# Side chains at the PatD interface: variants of a helical minibinder

An exposed phenylalanine marks this site on PatD, the heterocyst frequency control protein of Cylindrospermopsis raciborskii. It lies on a helical surface beside a methionine and a pair of leucines, with charged residues nearby.

Target sequence: MSFKYQKYQELKTLVELLLSDVNKAHVYDPTWKSLLGEISGFFAREIAVFTDLESRQQSYQTEISKQIRLLELDMMFLQSAKQTLTIKSRLESIQQRAEILIRYCQNILEISY

Starting binder, 64 residues in two helices: SAEADYETAKALIRLDDAVVHFVRRLRRRGKASPERMRRAEETARRIRAVLESYLAILRRIFGN

Computed backbone of the complex, before any changes:
């Protein structure tokens, strides 16, 4: 249990780094794709491999997986976006999804307390 | 258009999520036969495969 919670703390930290960078920006920064790749890879290697999860834990893992996929989509279409309104919309979506991911990680970390 | 592709990709991700939740509800209730359960899980894997293939195409077009 605490080993799994350590992994969610690490995931939360990576997502917080992404959110901090995106909050300060008005345009795409190529380093964000690299950081999101690190987030996605860490989740796949270190969290998605957990088995025999309780129903609540499994639900959070599924929701986190979905948000990471949606983040990757937002990043892809932000990278290619040309119109100011589209860029702004993708940045806002990335911010919202990062906030959701941080909240999910925090909720998991609080379940055993 | 790029906007349409973005919306389609989001819809596919939501579909995959809905199918995952459906399979879990079906398993939890325990009313489905082993054959029906196997078919539902196979269908979920096929939907996931379609999603992954579509995302790979989009990465080639928009992500690199």
């Amino acid at each position: 249990m605490s080993f799994k919670y350590q992994k969610y703390q690490e995931l939360k930290t990576l997502v917080e780094l992404l959110l901090s960078d995106v909050n300060k920006a008005h345009v795409y920064d190529p380093t964000w794709k690299s950081l999101l790749g690190e987030i996605s890879g860490f989740f796949a290697r270190e969290i998605a491999v957990f088995t025999d999860l309780e129903s609540r834990q499994q639900s959070y893992q599924t929701e986190i997986s979905k948000q990471i996929r949606l983040l990757e989509l937002d990043m892809m279409f932000l990278q290619s976006a040309k119109q100011t309104l589209t860029i702004k919309s993708r940045l806002e979506s990335i911010q919202q999804r990062a906030e959701i991911l941080i909240r999910y990680c925090q909720n998991i970390l609080e379940i055993s307390y | 258009s790029a906007e349409a592709d973005y919306e389609t990709a989001k819809a596919l991700i939501r579909l995959d999520d809905a199918v995952v939740h459906f399979v879990r509800r079906l398993r939890r209730r325990g009313k489905a036969s082993p054959e029906r359960m196997r078919r539902a899980e196979e269908t979920a894997r096929r939907i996931r495969a379609v999603l992954e293939s579509y995302l790979a195409i989009l990465r080639r077009i928009f992500g690199n």

All structures here are computed, and every statement about binding rests on a prediction rather than a measurement. Each candidate is built on the template, the best design so far.

## 1. Arg14Glu

Arg14, on the binder's first helix, sits near the like charge of target Arg97. With glutamate, computed binding goes up, and this becomes the template. Glu14 forms a salt bridge with target Lys66, so attraction probably replaces repulsion.

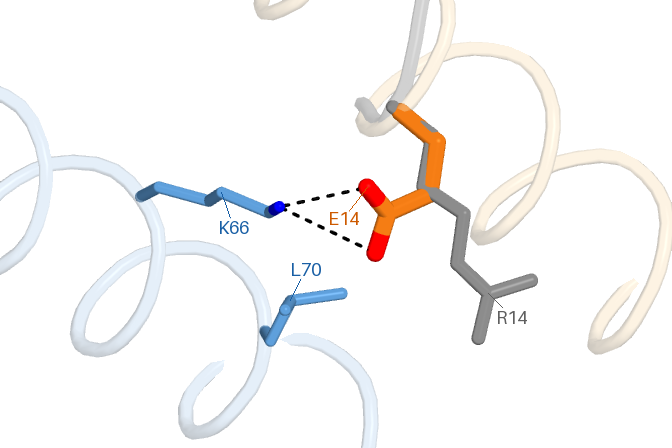
Arg14Glu near target Lys66 and Leu70, with the old side chain gray, the new one orange and target residues blue. Only one of the repeated predictions is pictured each time, with dashes for its possible hydrogen bonds; the text follows the consensus of the predictions, so the two can differ.

## 2. Ala9Thr and Glu14Thr

In the first helix, Ala9 rests on target Leu73 and Glu14 pairs with Lys66. Computed binding goes down. Thr9 still meets Leu73, but Thr14 finds no steady partner, making the lost salt bridge the likelier cause.

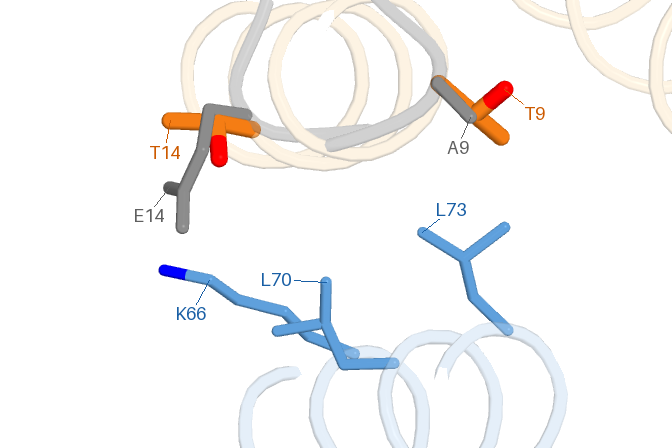
Ala9Thr and Glu14Thr with target Lys66, Leu70 and Leu73.

## 3. Tyr6Trp and Leu51Asp

First-helix Tyr6 lies against target Leu73, Asp74, Phe77 and Arg90, hydrogen bonding to Asp74; second-helix Leu51 leans on target Arg69. The pair sends computed binding sharply down. Trp6 keeps a hydrogen bond to Asp74, and Asp51 gains a salt bridge to Arg69. However, binder Lys10 and Leu55 lose their packing, so the bulkier ring, the new charge or both may disturb the fit.

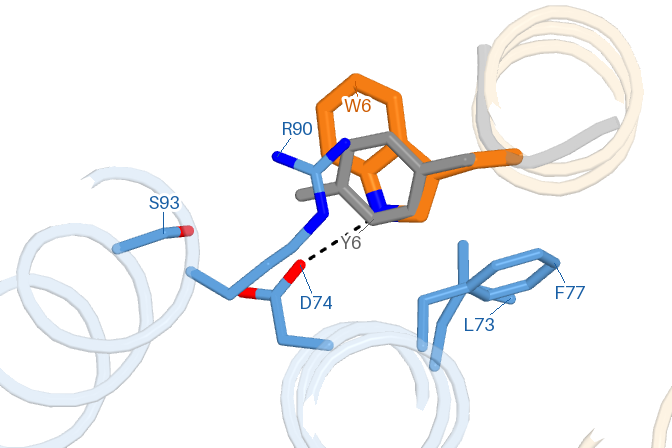
Tyr6Trp among target Leu73, Asp74, Phe77 and Arg90.

## 4. Asp17Pro and Phe62Tyr

Binder Asp17 forms a salt bridge with target Lys66 but sits near acidic Glu63; Phe62, ending the second helix, covers target Met76, Phe77 and Ser80. Computed binding falls. Pro17 merely touches Lys66, Tyr62 leaves Ser80, and binder Glu14 loses its salt bridge. Proline, lacking a backbone amide hydrogen, plausibly distorts the first helix.

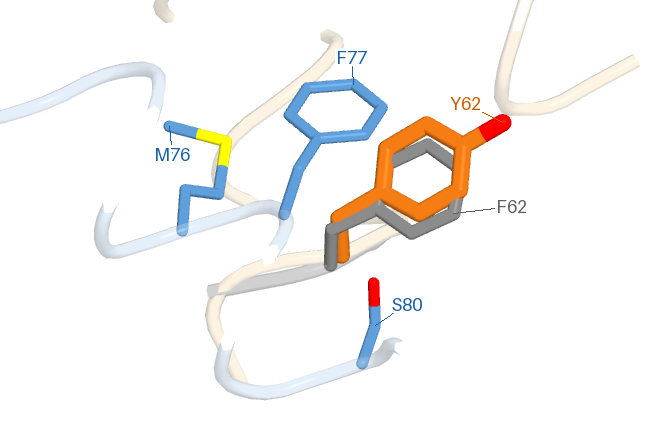
Phe62Tyr beside target Met76, Phe77 and Ser80.

## 5. Tyr6Val and Glu52Arg

Binder Tyr6 hydrogen bonds to target Asp74, while second-helix Glu52 pairs with target Arg69. Here computed binding drops steeply. The model cannot place the binder reliably, so there are no contacts to read. Losing the ring and setting arginine against arginine could both contribute.

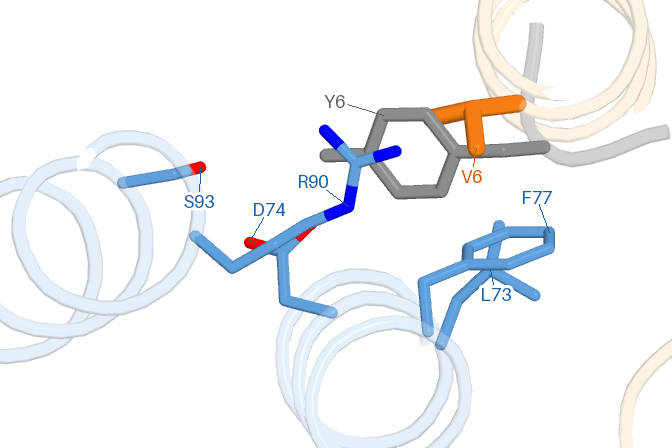
Tyr6Val with target Leu73, Asp74, Phe77 and Arg90.

## 6. Ile13Leu and Leu55Phe

First-helix Ile13 contacts target Arg69 and Leu70, and second-helix Leu55 also meets Arg69. The result is lower computed binding. Leu13 keeps the same partners and Phe55 adds target Leu73, so the contacts do not explain the decline.

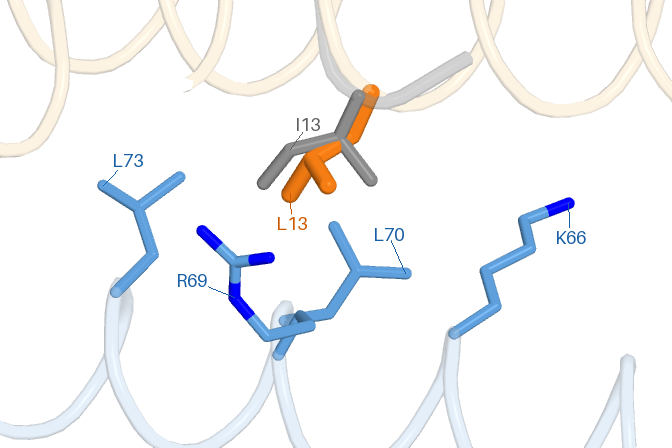
Ile13Leu near target Lys66, Arg69, Leu70 and Leu73.

## 7. Arg59Gly

Arg59, on the binder's second helix, lies against target Met76. Computed binding holds steady, and the template stays. Gly59 only grazes Met76, suggesting that this contact is dispensable.

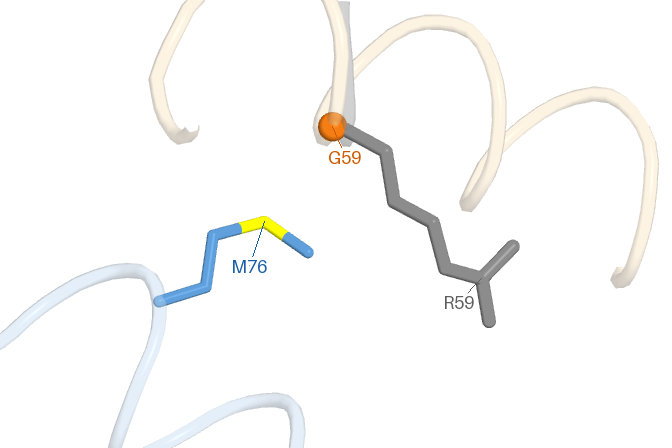
Arg59Gly beside target Met76.

## 8. Ala40Tyr

Second-helix Ala40 has no lasting contact with PatD. Tyrosine leaves computed binding about the same and is not kept. It finds no partner either, presumably because it lies outside the interface.

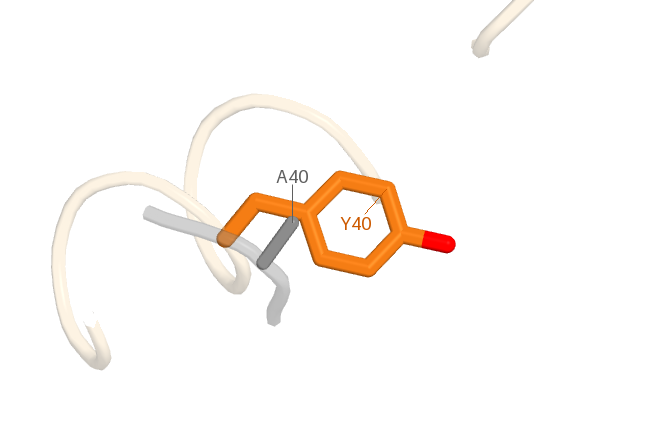
Ala40Tyr, with no target residue close enough to draw.

## 9. Gly63Tyr

Gly63, in the binder's tail, brushes target Lys33, Met76 and Gln79. Computed binding is essentially unchanged, so glycine stays. Tyr63 settles against these residues and Met75, but extra packing from a possibly mobile end seems to add little.

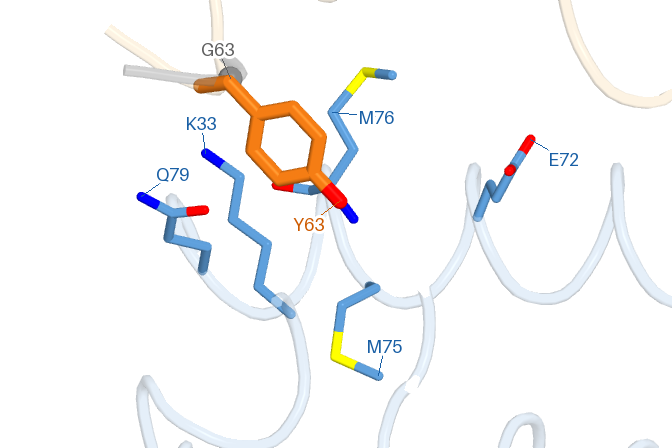
Gly63Tyr among target Lys33, Met75, Met76 and Gln79.

## 10. His21Tyr

First-helix His21 just reaches target Thr62 and Glu63. The substitution makes no real difference to computed binding and is set aside. Tyr21 has no steady contact, and there is apparently little to lose here in this template.

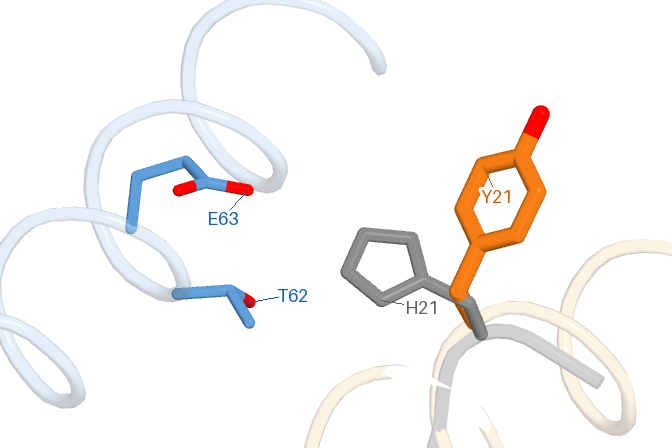
His21Tyr near target Thr62 and Glu63.

## 11. Ala2Met and Tyr6Ile

Early in the first helix, Ala2 skims target Phe77, while Tyr6 spans Leu73, Asp74, Phe77 and Arg90. Computed binding goes far down. Met2 reaches target Met76 and Ser80; Ile6 meets Leu73, Met76 and Phe77 but cannot hydrogen bond to Asp74. Binder Glu3 also loses its salt bridge to Arg90. Nonpolar contact seems a poor replacement for these polar links.

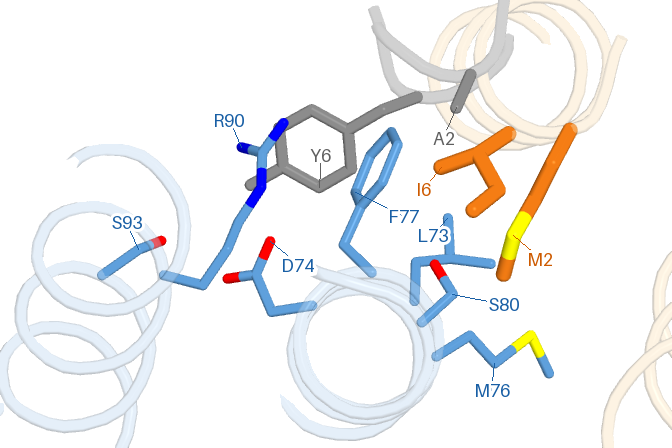
Tyr6Ile and Ala2Met with target Leu73, Asp74, Met76, Phe77, Ser80 and Arg90.

## 12. Arg24Asn

Farther along the first helix, Arg24 hydrogen bonds to target Thr62. Computed binding rises, giving a new template. Asn24 rests on target Gln58, and binder Lys10, Glu14 and Val20 gain packing against Leu70, Lys66 and Thr62, respectively. The shorter side chain may let the helix sit closer.

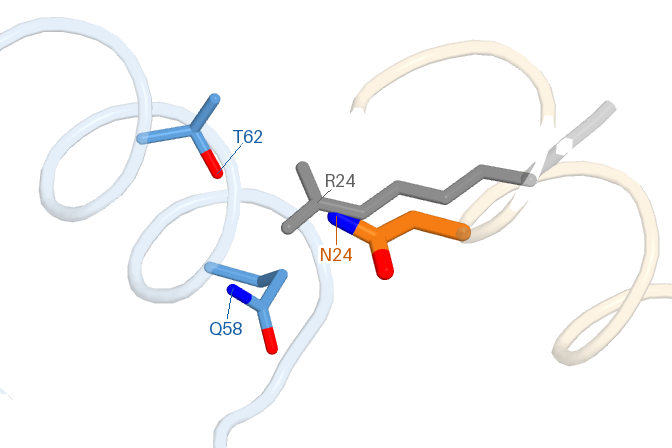
Arg24Asn beside target Gln58 and Thr62.

## 13. Asp17Ala and Phe62Tyr

Binder Asp17 lies near target Lys66 and Glu63, and Phe62 covers target Met76, Phe77 and Ser80. Computed binding goes up, and both substitutions enter the template. Ala17 still touches Lys66, Tyr62 retains the old ring's partners, and binder Ile13 now reaches Lys66. Relief from Glu63 repulsion may outweigh the lost salt bridge when the replacement, unlike proline, suits a helix. Neither substitution is tested alone.

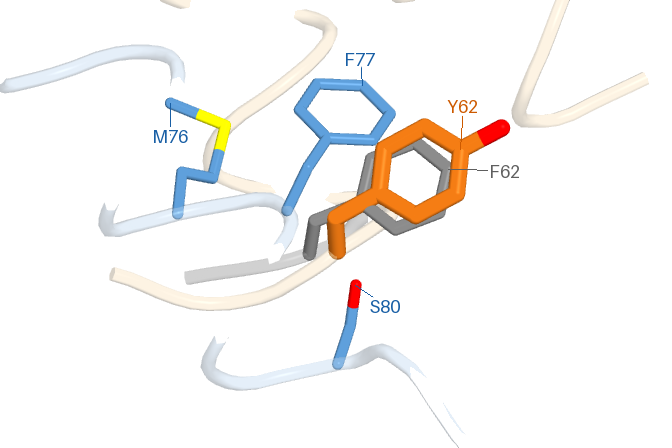
Phe62Tyr with target Met76, Phe77 and Ser80.

## 14. Glu3Asp

First-helix Glu3 forms a salt bridge with target Arg90. Computed binding stays level, and glutamate remains. Asp3 makes the same bridge, so either length of acid appears to serve.

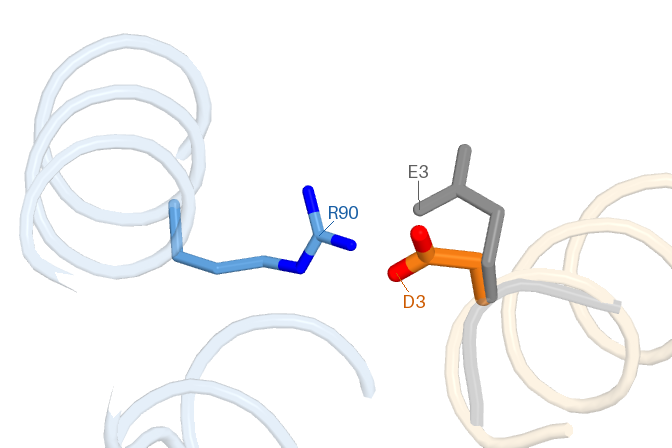
Glu3Asp beside target Arg90.

## 15. His21Gln

Binder His21 now contacts target Ser59, Thr62 and Glu63, hydrogen bonding to Glu63. Neither computed binding nor the template really changes. Gln21 hydrogen bonds to Glu63 and to the side chain and backbone of Ser59, probably an even exchange.

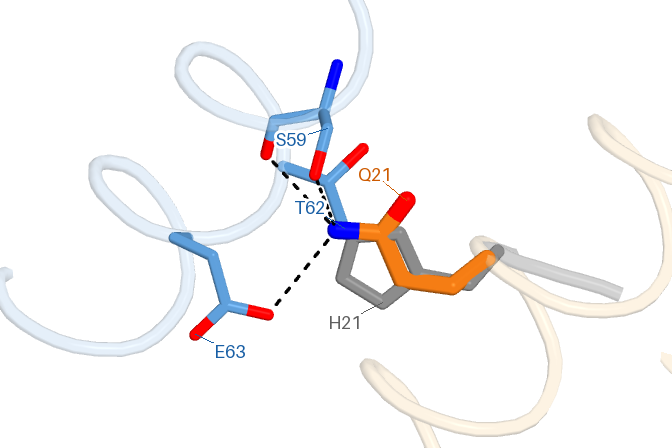
His21Gln among target Ser59, Thr62 and Glu63.

## 16. Asp5Gly and Leu58Phe

Asp5 and Leu58, one from each binder helix, both press on target Phe77. Together the substitutions bring computed binding down. Gly5 scarcely reaches the ring, while Phe58 stays against it. Glycine may cost packing and helix stability, or the larger Phe58 may fit less well.

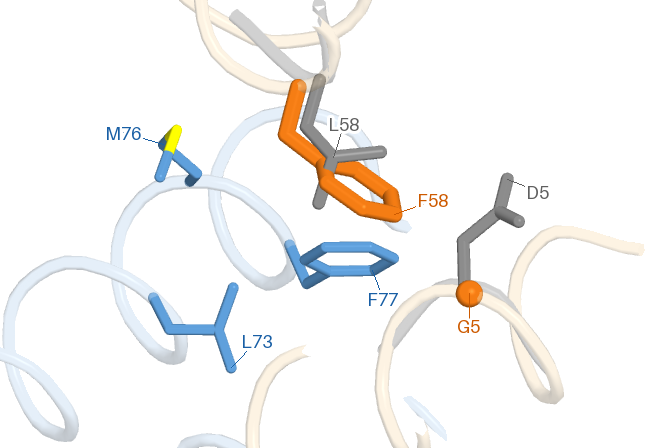
Leu58Phe and Asp5Gly near target Leu73, Met76 and Phe77.

## 17. Arg28Asn

Late in the first helix, Arg28 touches target Ser55 and hydrogen bonds to Gln58 and the Leu53 backbone. Computed binding hardly moves, and arginine is retained. Asn28 keeps only the Gln58 bond, suggesting that the other edge contacts contribute little.

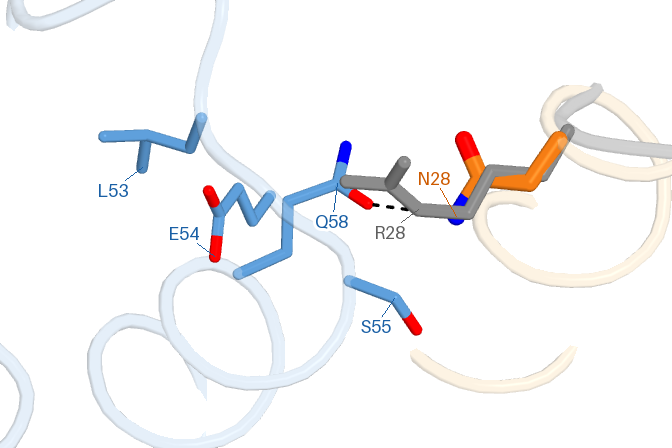
Arg28Asn with target Leu53, Ser55 and Gln58.

## 18. Ala17Ile

Binder Ala17 sits against target Lys66. With isoleucine, computed binding is much the same, and the template stands. Ile17 adds target Thr62, but binder Ile13, Arg28 and Leu51 lose contacts, so gains and losses may cancel.

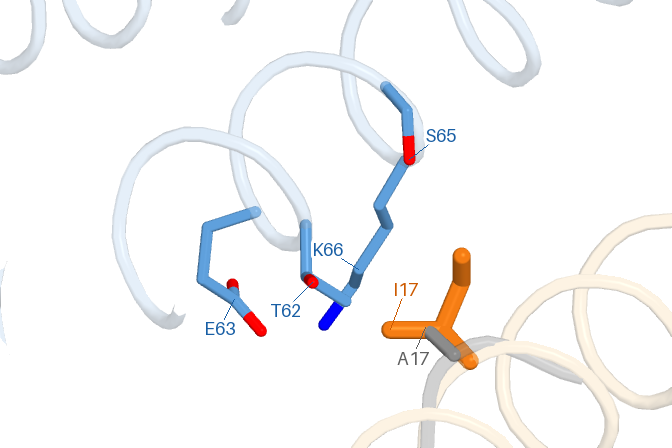
Ala17Ile near target Thr62, Glu63 and Lys66.

## The best design and what PatD asks of a binder

Candidate 13 ranks best, carrying Arg14Glu, Asp17Ala, Arg24Asn and Phe62Tyr. Its computed binding is far above that of the start, and its interface is predicted with confidence.

Final sequence: SAEADYETAKALIELDAAVVHFVNRLRRRGKASPERMRRAEETARRIRAVLESYLAILRRIYGN

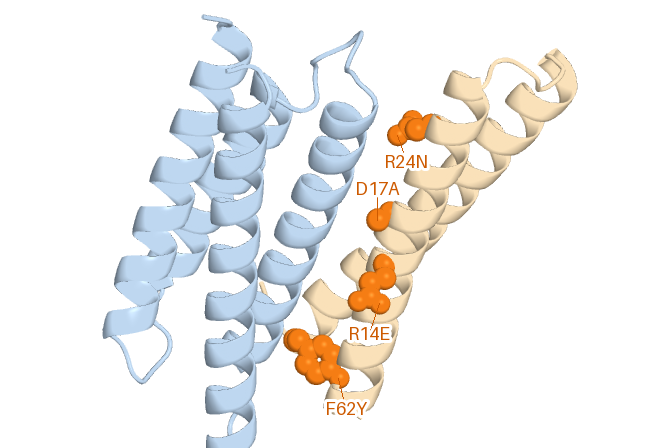
The final complex, with the target pale blue, the binder pale orange and side chains that differ from the start as orange spheres.

The predictions favor a first helix that carries most of the interface. Tyrosine at binder position 6 combines packing against target Leu73 and Phe77 with a hydrogen bond to Asp74. Every candidate replacing it fares far worse, although each also carries another substitution. Binder Ala9 and Ile13 cover the target's leucines, while Asp5, Leu58 and an aromatic residue at 62 surround Phe77.

Around this core, the predictions favor glutamate at binder position 14 near target Lys66, alanine or isoleucine at 17, and asparagine over arginine at 24. The best design also keeps acids at 3 and 52, facing target Arg90 and Arg69. Binder positions 21, 28, 40, 59 and 63 tolerate the substitutions tried.

The paired substitutions suggest avoiding proline or glycine within the first helix, added positive charge facing Arg69, and extra bulk at binder positions 55 and 58. More contact alone does not reliably raise computed binding.